A lone tryptophan sits among the valines and leucines on one side of this binding site, while arginines dominate much of the rest. The site belongs to the chemotaxis protein CheY from Microbacterium, and the sequence used here may be just one domain of it.

Target sequence: MTLPAEVEVRWRRVPEGTARRAVSRALLAELLPGASFAARCARCGGDHGRLRVSGADAAVSVSYAEGWALVVAASGASRVGLDAVPVAVTGLERVLPGADARSWARVEAVLKADGRGLTVDPARVRFAADPAGADWSARVGDGPALTGWDVPGPPGIVVAVALPTRG

The starting design is a 76-residue minibinder: MTREEAEEYVRNLVEFYFQATPEQIDAIFADLEDVDPDEVDPDDFTNLDGLNPSDPEDLKVIRAQFRRLLDQARRR

Predicted structure:
Amino acid sequence: MTLPAEVEVRWRRVPEGTARRAVSRALLAELLPGASFAARCARCGGDHGRLRVSGADAAVSVSYAEGWALVVAASGASRVGLDAVPVAVTGLERVLPGADARSWARVEAVLKADGRGLTVDPARVRFAADPAGADWSARVGDGPALTGWDVPGPPGIVVAVALPTRG
Amino acid sequence: MTREEAEEYVRNLVEFYFQATPEQIDAIFADLEDVDPDEVDPDDFTNLDGLNPSDPEDLKVIRAQFRRLLDQARRR
Repeated sequence: MTLPAEVEVRWRRVPEGTARRAVSRALLAELLPGASFAARCARCGGDHGRLRVSGADAAVSVSYAEGWALVVAASGASRVGLDAVPVAVTGLERVLPGADARSWARVEAVLKADGRGLTVDPARVRFAADPAGADWSARVGDGPALTGWDVPGPPGIVVAVALPTRG
Repeated sequence: MTREEAEEYVRNLVEFYFQATPEQIDAIFADLEDVDPDEVDPDDFTNLDGLNPSDPEDLKVIRAQFRRLLDQARRR
């Protein structure tokens, strides 16, 4: 399946000794020229807040895996989630029994697009078998639907993207 | 889910997300019932992988996130 034209994914290897955020910010600037990006927490001032875009009508998401930085920009969207998971990931059985790298990437992309992150139990994400125009659809509990795609990534990395379903 | 099951599940998530040491896990869970989960802006919960549980300000955010998750797990 192909991402919508307004959704663009890009990745780049992070050189040794380079801050991974410098790489992801460079990628975002390539996708959204003239925009600025901030992740400052409104309460504490730390850099752990949701990544916000100024100067463009777009949502963005960032993920890092195995020395790669990956970004997505979704023009016209309020939120988007991107997650990259190494095929060789370990420990998933203790947090989501039966999950593999692909299913975990989907779950994480959904949770990032939902916007609540870890405060939502990953086990509450439900997938539907027959999404319209996309690779899959999902809901977090009884929440609004999200639409998702399995997209190409760097070698050894599975990648998923999720958006709130237009409704 | 029992109280014990919910706590074990949330501990497994902490270990997975942070590769946390037993000391870091204990710090996250210390007196978690006394944590006000609304102390942290909900919009700030989407970037967990950038947090350091050894940083006192990050620890506050982590504890709030896991308190909410624990409350949800207990209600299942």

Every structure and outcome below is computed, and none comes from a binding experiment. Each variant is built on, and compared with, the best design so far, called the working design. All changes are to the binder.

E39P/T46A leaves predicted binding about the same and is not kept. Loop position 39 only grazes the target's R43, as either glutamate or proline. In helix 3, the smaller A46 rests against target R50, whereas threonine lay against G115.

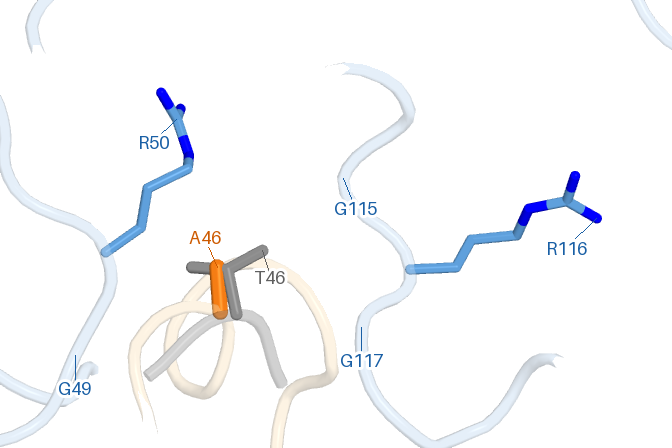
T46A near target R50 and G115, with the old side chain gray, the new one orange and target residues blue. Dashes in these pictures mark polar contacts in a single prediction; the text counts only contacts that most of the models share.

With E39K/D44L, modelled binding again holds steady, so the starting design stays. Reversing the charge at 39 leaves its faint contact with target R43 as it was. In helix 3, L44 leans on the target's H48 instead of G49, apparently an even trade.

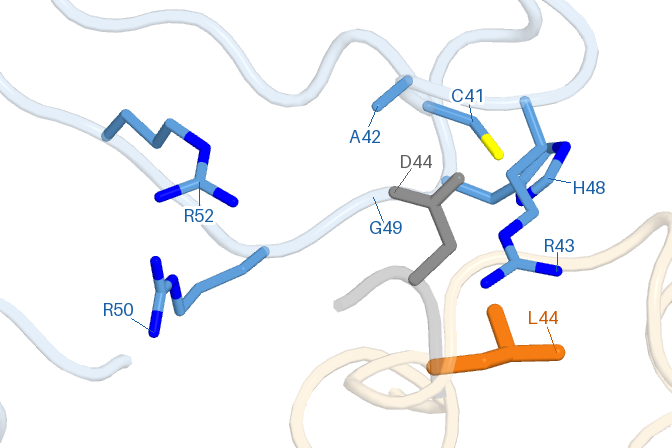
D44L beside target H48 and G49.

T46A/G50D is predicted to boost binding and becomes the working design. G50, in helix 3, had no stable partner. Aspartate there forms salt bridges with the target's R21 and R25, hydrogen bonds to Y64, touches V62 and adds a backbone hydrogen bond to R21. A46 again moves to target R50. A carboxylate meeting two arginines is the likelier source of the gain, although G50D is never tested alone.

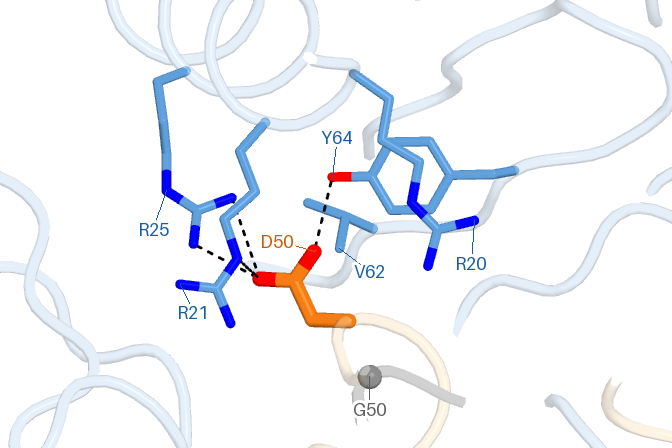
G50D among target R20, R21, R25, V62 and Y64.

V40Q/R68Q has little effect on computed binding and is set aside. Loop residue 40 still only brushes target R43. Q68 in helix 4 gains a contact with target T119, while the binder's L13 loses target W104 and L118.

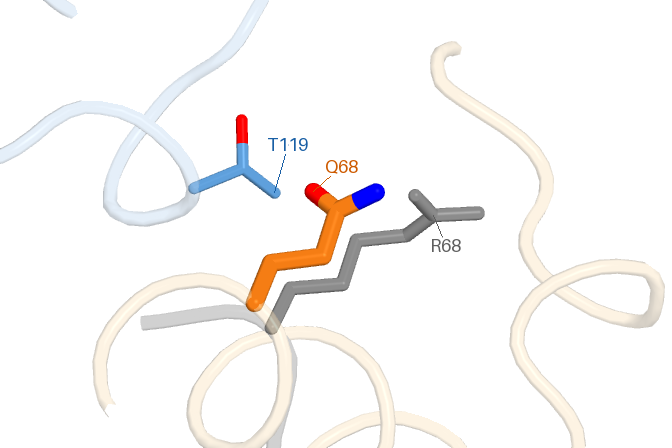
R68Q next to target T119.

Predicted binding is essentially unchanged by E39P/D41S, which is also dropped. Within this binder loop, proline settles against target R43, and serine gives up the aspartate's marginal contacts with target C41, A42 and R43.

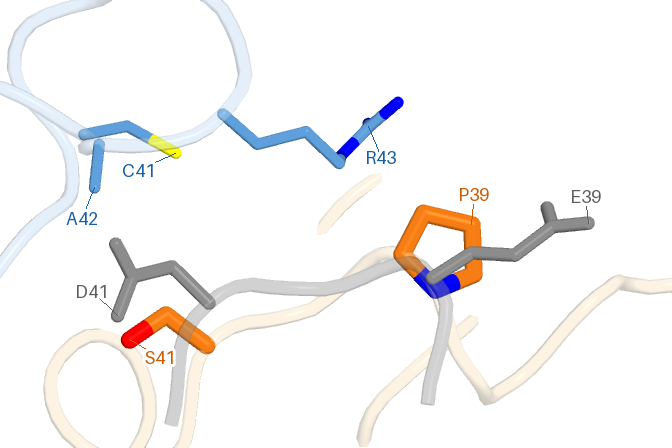
E39P/D41S alongside target C41, A42 and R43.

L13W/E57S comes out level in modelled binding and is not carried forward. In helix 1, tryptophan keeps leucine's contacts with target V95 and W104 but swaps L118 for P122. S57 in helix 4 adds a hydrogen bond to target H48, with no evident net benefit.

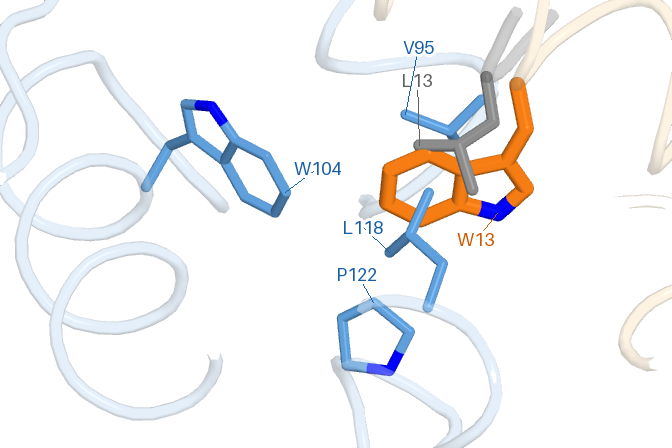
L13W amid target V95, W104, L118 and P122.

For D43N/E57R, the prediction is no real change in binding, and the working design stands. At this stage, helix 3 residue D43 only skims the target's G49, R50 and R52, and asparagine skims R50 alone. Neither glutamate nor arginine at 57 finds a lasting partner.

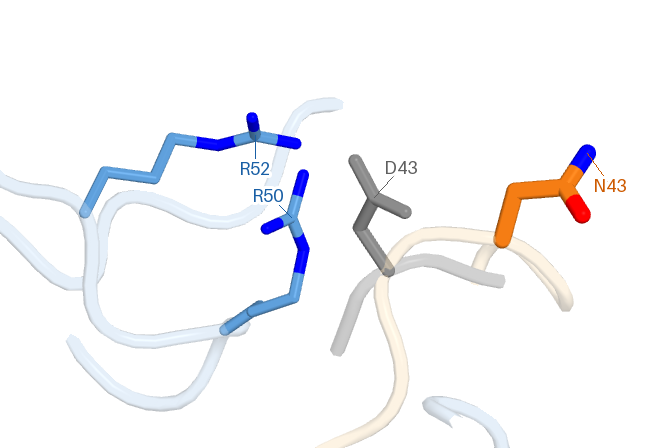
D43N near target R50 and R52.

N47L/D49L is predicted to diminish binding and is discarded. In helix 3, N47 hydrogen bonded to the backbone of target G49, while the binder's D49 made a salt bridge with target K112 and a backbone hydrogen bond to R20. Leucine side chains offer neither hydrogen bonds nor charge, which may explain the loss, but the new pose is too uncertain to interpret.

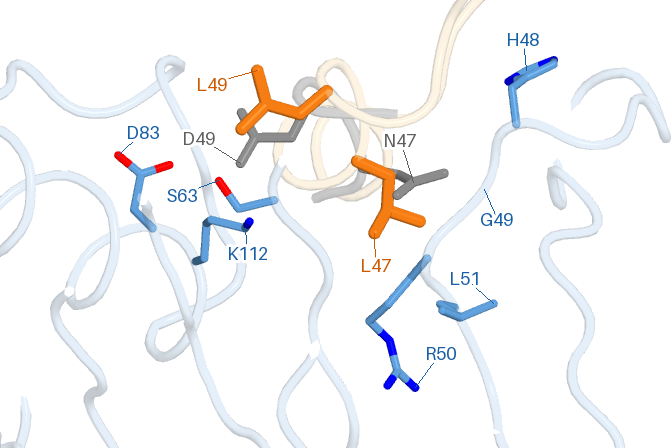
N47L/D49L with target G49, D83 and K112.

E39P/P42D boosts predicted binding, and both changes are kept. P39 lightly touches the target's C41 and C44 as well as R43. Position 42 in helix 3, previously without a partner, now just reaches target G115, which the binder's A46 also contacts. Such faint contacts do not explain the gain.

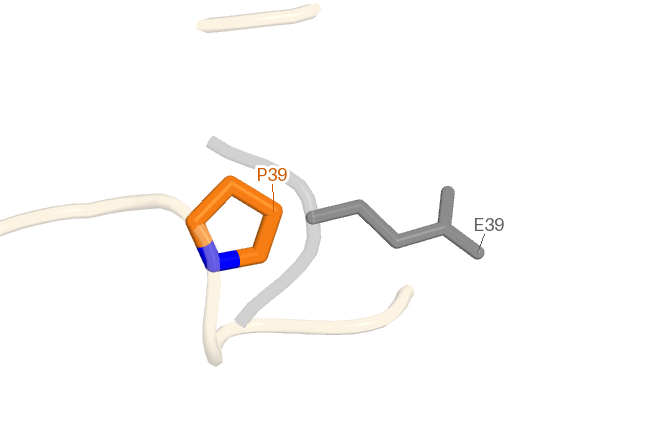
E39P, with the old binder laid onto the new pose and no target residue near enough to draw.

E15F/F16P is expected to boost binding and joins the working design. In helix 1, E15 had no consistent contact by this point, whereas F15 lies against target T90. Proline at 16 keeps target L92 and V95, releases V89, T90 and G91, and picks up W104. The pair may cover this largely nonpolar patch better, though their contributions cannot be separated.

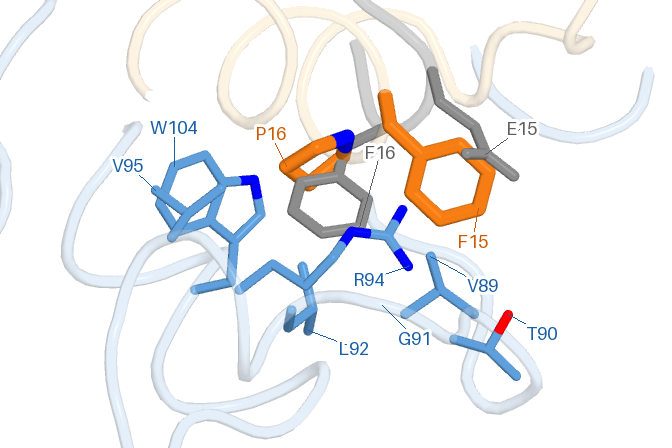
E15F/F16P facing target T90, L92, V95 and W104.

Y17K/S54N sharply diminishes modelled binding and is rejected. Y17 in helix 1 rested against target E108 and L118. Lysine instead forms a salt bridge with target D83 and a backbone hydrogen bond to R20, while loop position 54 stays unengaged. The whole binder shifts, separating its N12 from target R94 and its P16 from target L92, and that displacement plausibly outweighs the new bonds.

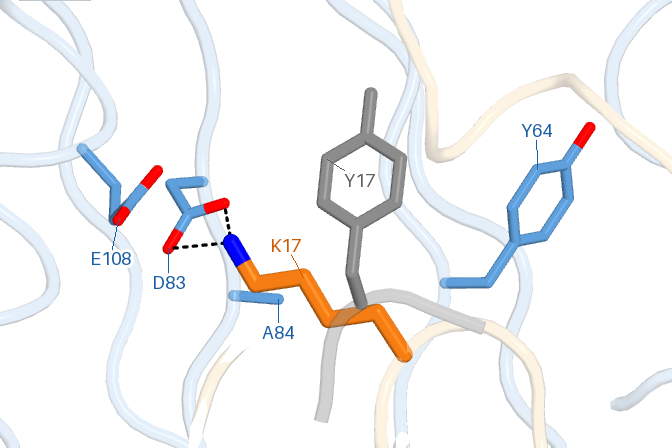
Y17K near target Y64, D83, A84 and E108, with the old binder laid onto the new pose.

P16F/Y17K brings a predicted boost in binding and is adopted. This time K17 forms a salt bridge with target E108, which tyrosine was merely touching, and F16 regains target V89, T90 and G91. The value of lysine at 17 seems to depend on its neighbors. Proline can distort a helix, so removing it may let the lysine reach E108.

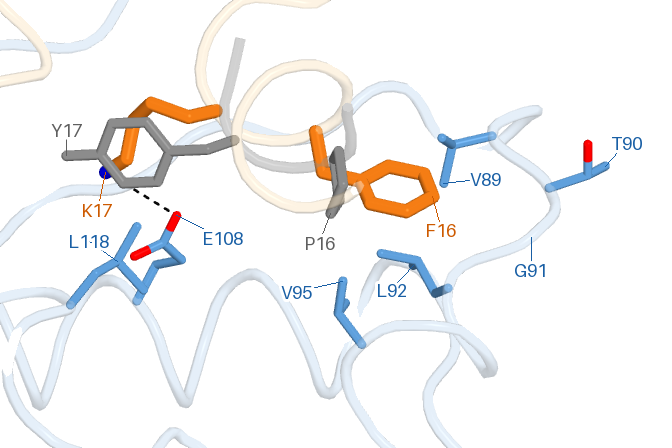
P16F/Y17K with target V89, L92, V95, E108 and L118.

Computed binding diminishes with D42S/D49E, so neither change stays. S42 makes firmer contact with target R116 than aspartate did. E49 keeps the salt bridge to target K112 and adds hydrogen bonds to S63 and R20, but remains near the target's negatively charged D83. The longer acid may fit less comfortably, though the contacts give no clear reason for the loss.

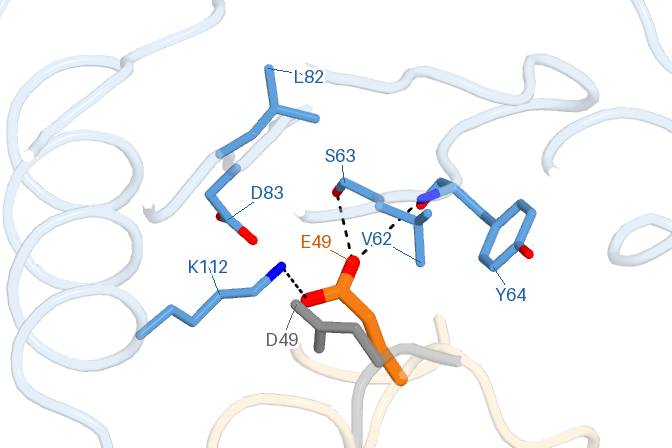
D49E beside target S63, D83 and K112.

Q19L/F45I is likewise predicted to diminish binding and is left behind. Loop residue 19 keeps target P86 but loses A65. In helix 3, isoleucine touches target G117 and L118 in addition to phenylalanine's partner, T119. Perhaps the aromatic ring or the polar glutamine matters more than those extra contacts.

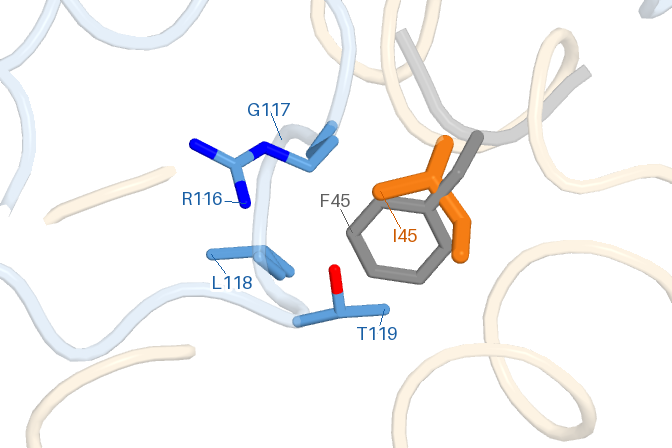
F45I against target G117, L118 and T119.

L51F/L69F greatly diminishes predicted binding and is not kept. Loop residue 51 retains its backbone hydrogen bond to target R20 and its contact with H48. In helix 4, F69 holds target T119 but loses L118, and the binder's R76 parts from target D121. The rings may be too bulky, but these modest differences do not account for so large a drop.

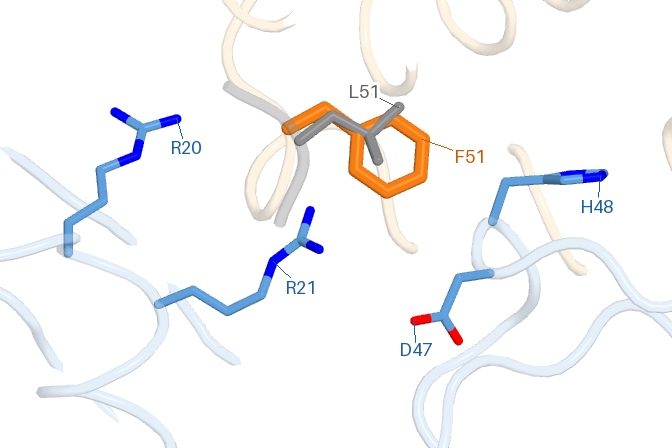
L51F near target R20, R21 and H48.

F16G/D44N is predicted to boost binding and becomes the working design. Glycine gives up phenylalanine's broad nonpolar contact and makes a backbone hydrogen bond to target W104. Nearby, the binder's N12 gains a hydrogen bond to the backbone of target R94, and in helix 3, N44 touches target H48 as well as G49. Losing the ring may let helix 1 approach more closely, although either change could be responsible.

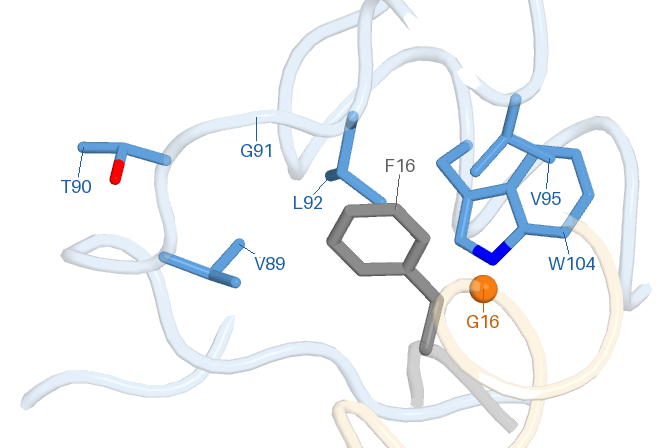
F16G opposite target L92, V95 and W104.

That variant is the best overall, with far better predicted binding than the start. It carries E15F/F16G/Y17K/E39P/P42D/D44N/T46A/G50D.

Final sequence: MTREEAEEYVRNLVFGKFQATPEQIDAIFADLEDVDPDPVDDDNFANLDDLNPSDPEDLKVIRAQFRRLLDQARRR

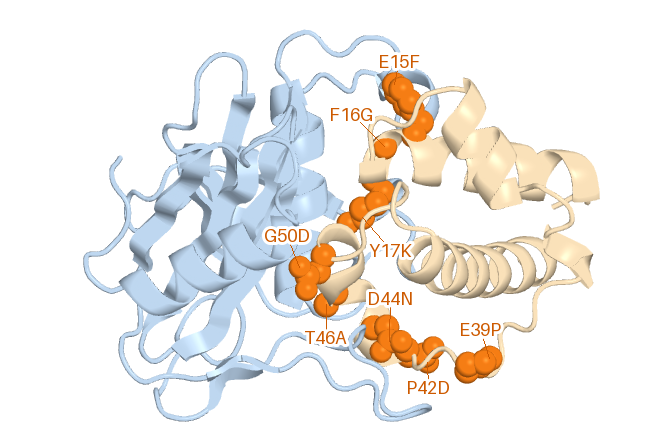
The final complex, with the target pale blue, the binder pale orange and side chains that differ from the start as orange spheres.

The predictions favor a binder whose helix 3 answers the target's positive charges: D50 for target R21 and R25, D49 for K112, and D43 for R50 and R52. Beside them, the binder's N47 supplies a hydrogen bond to the target backbone. On helix 1, they favor an aromatic F15 against target G91, L92 and R94, a glycine at 16 whose backbone can reach target W104, and a lysine at 17 placed to meet target E108. The binder's nonpolar L13, F45 and L69 cover the target's L118 and T119, while its L51 rests on target H48.

The predictions disfavor leucines at binder positions 47 and 49, phenylalanines at 51 and 69, lysine at 17 beside proline at 16, and the pairs D42S/D49E and Q19L/F45I. Each of these warnings comes from a combination of changes, so none rules out a single residue on its own.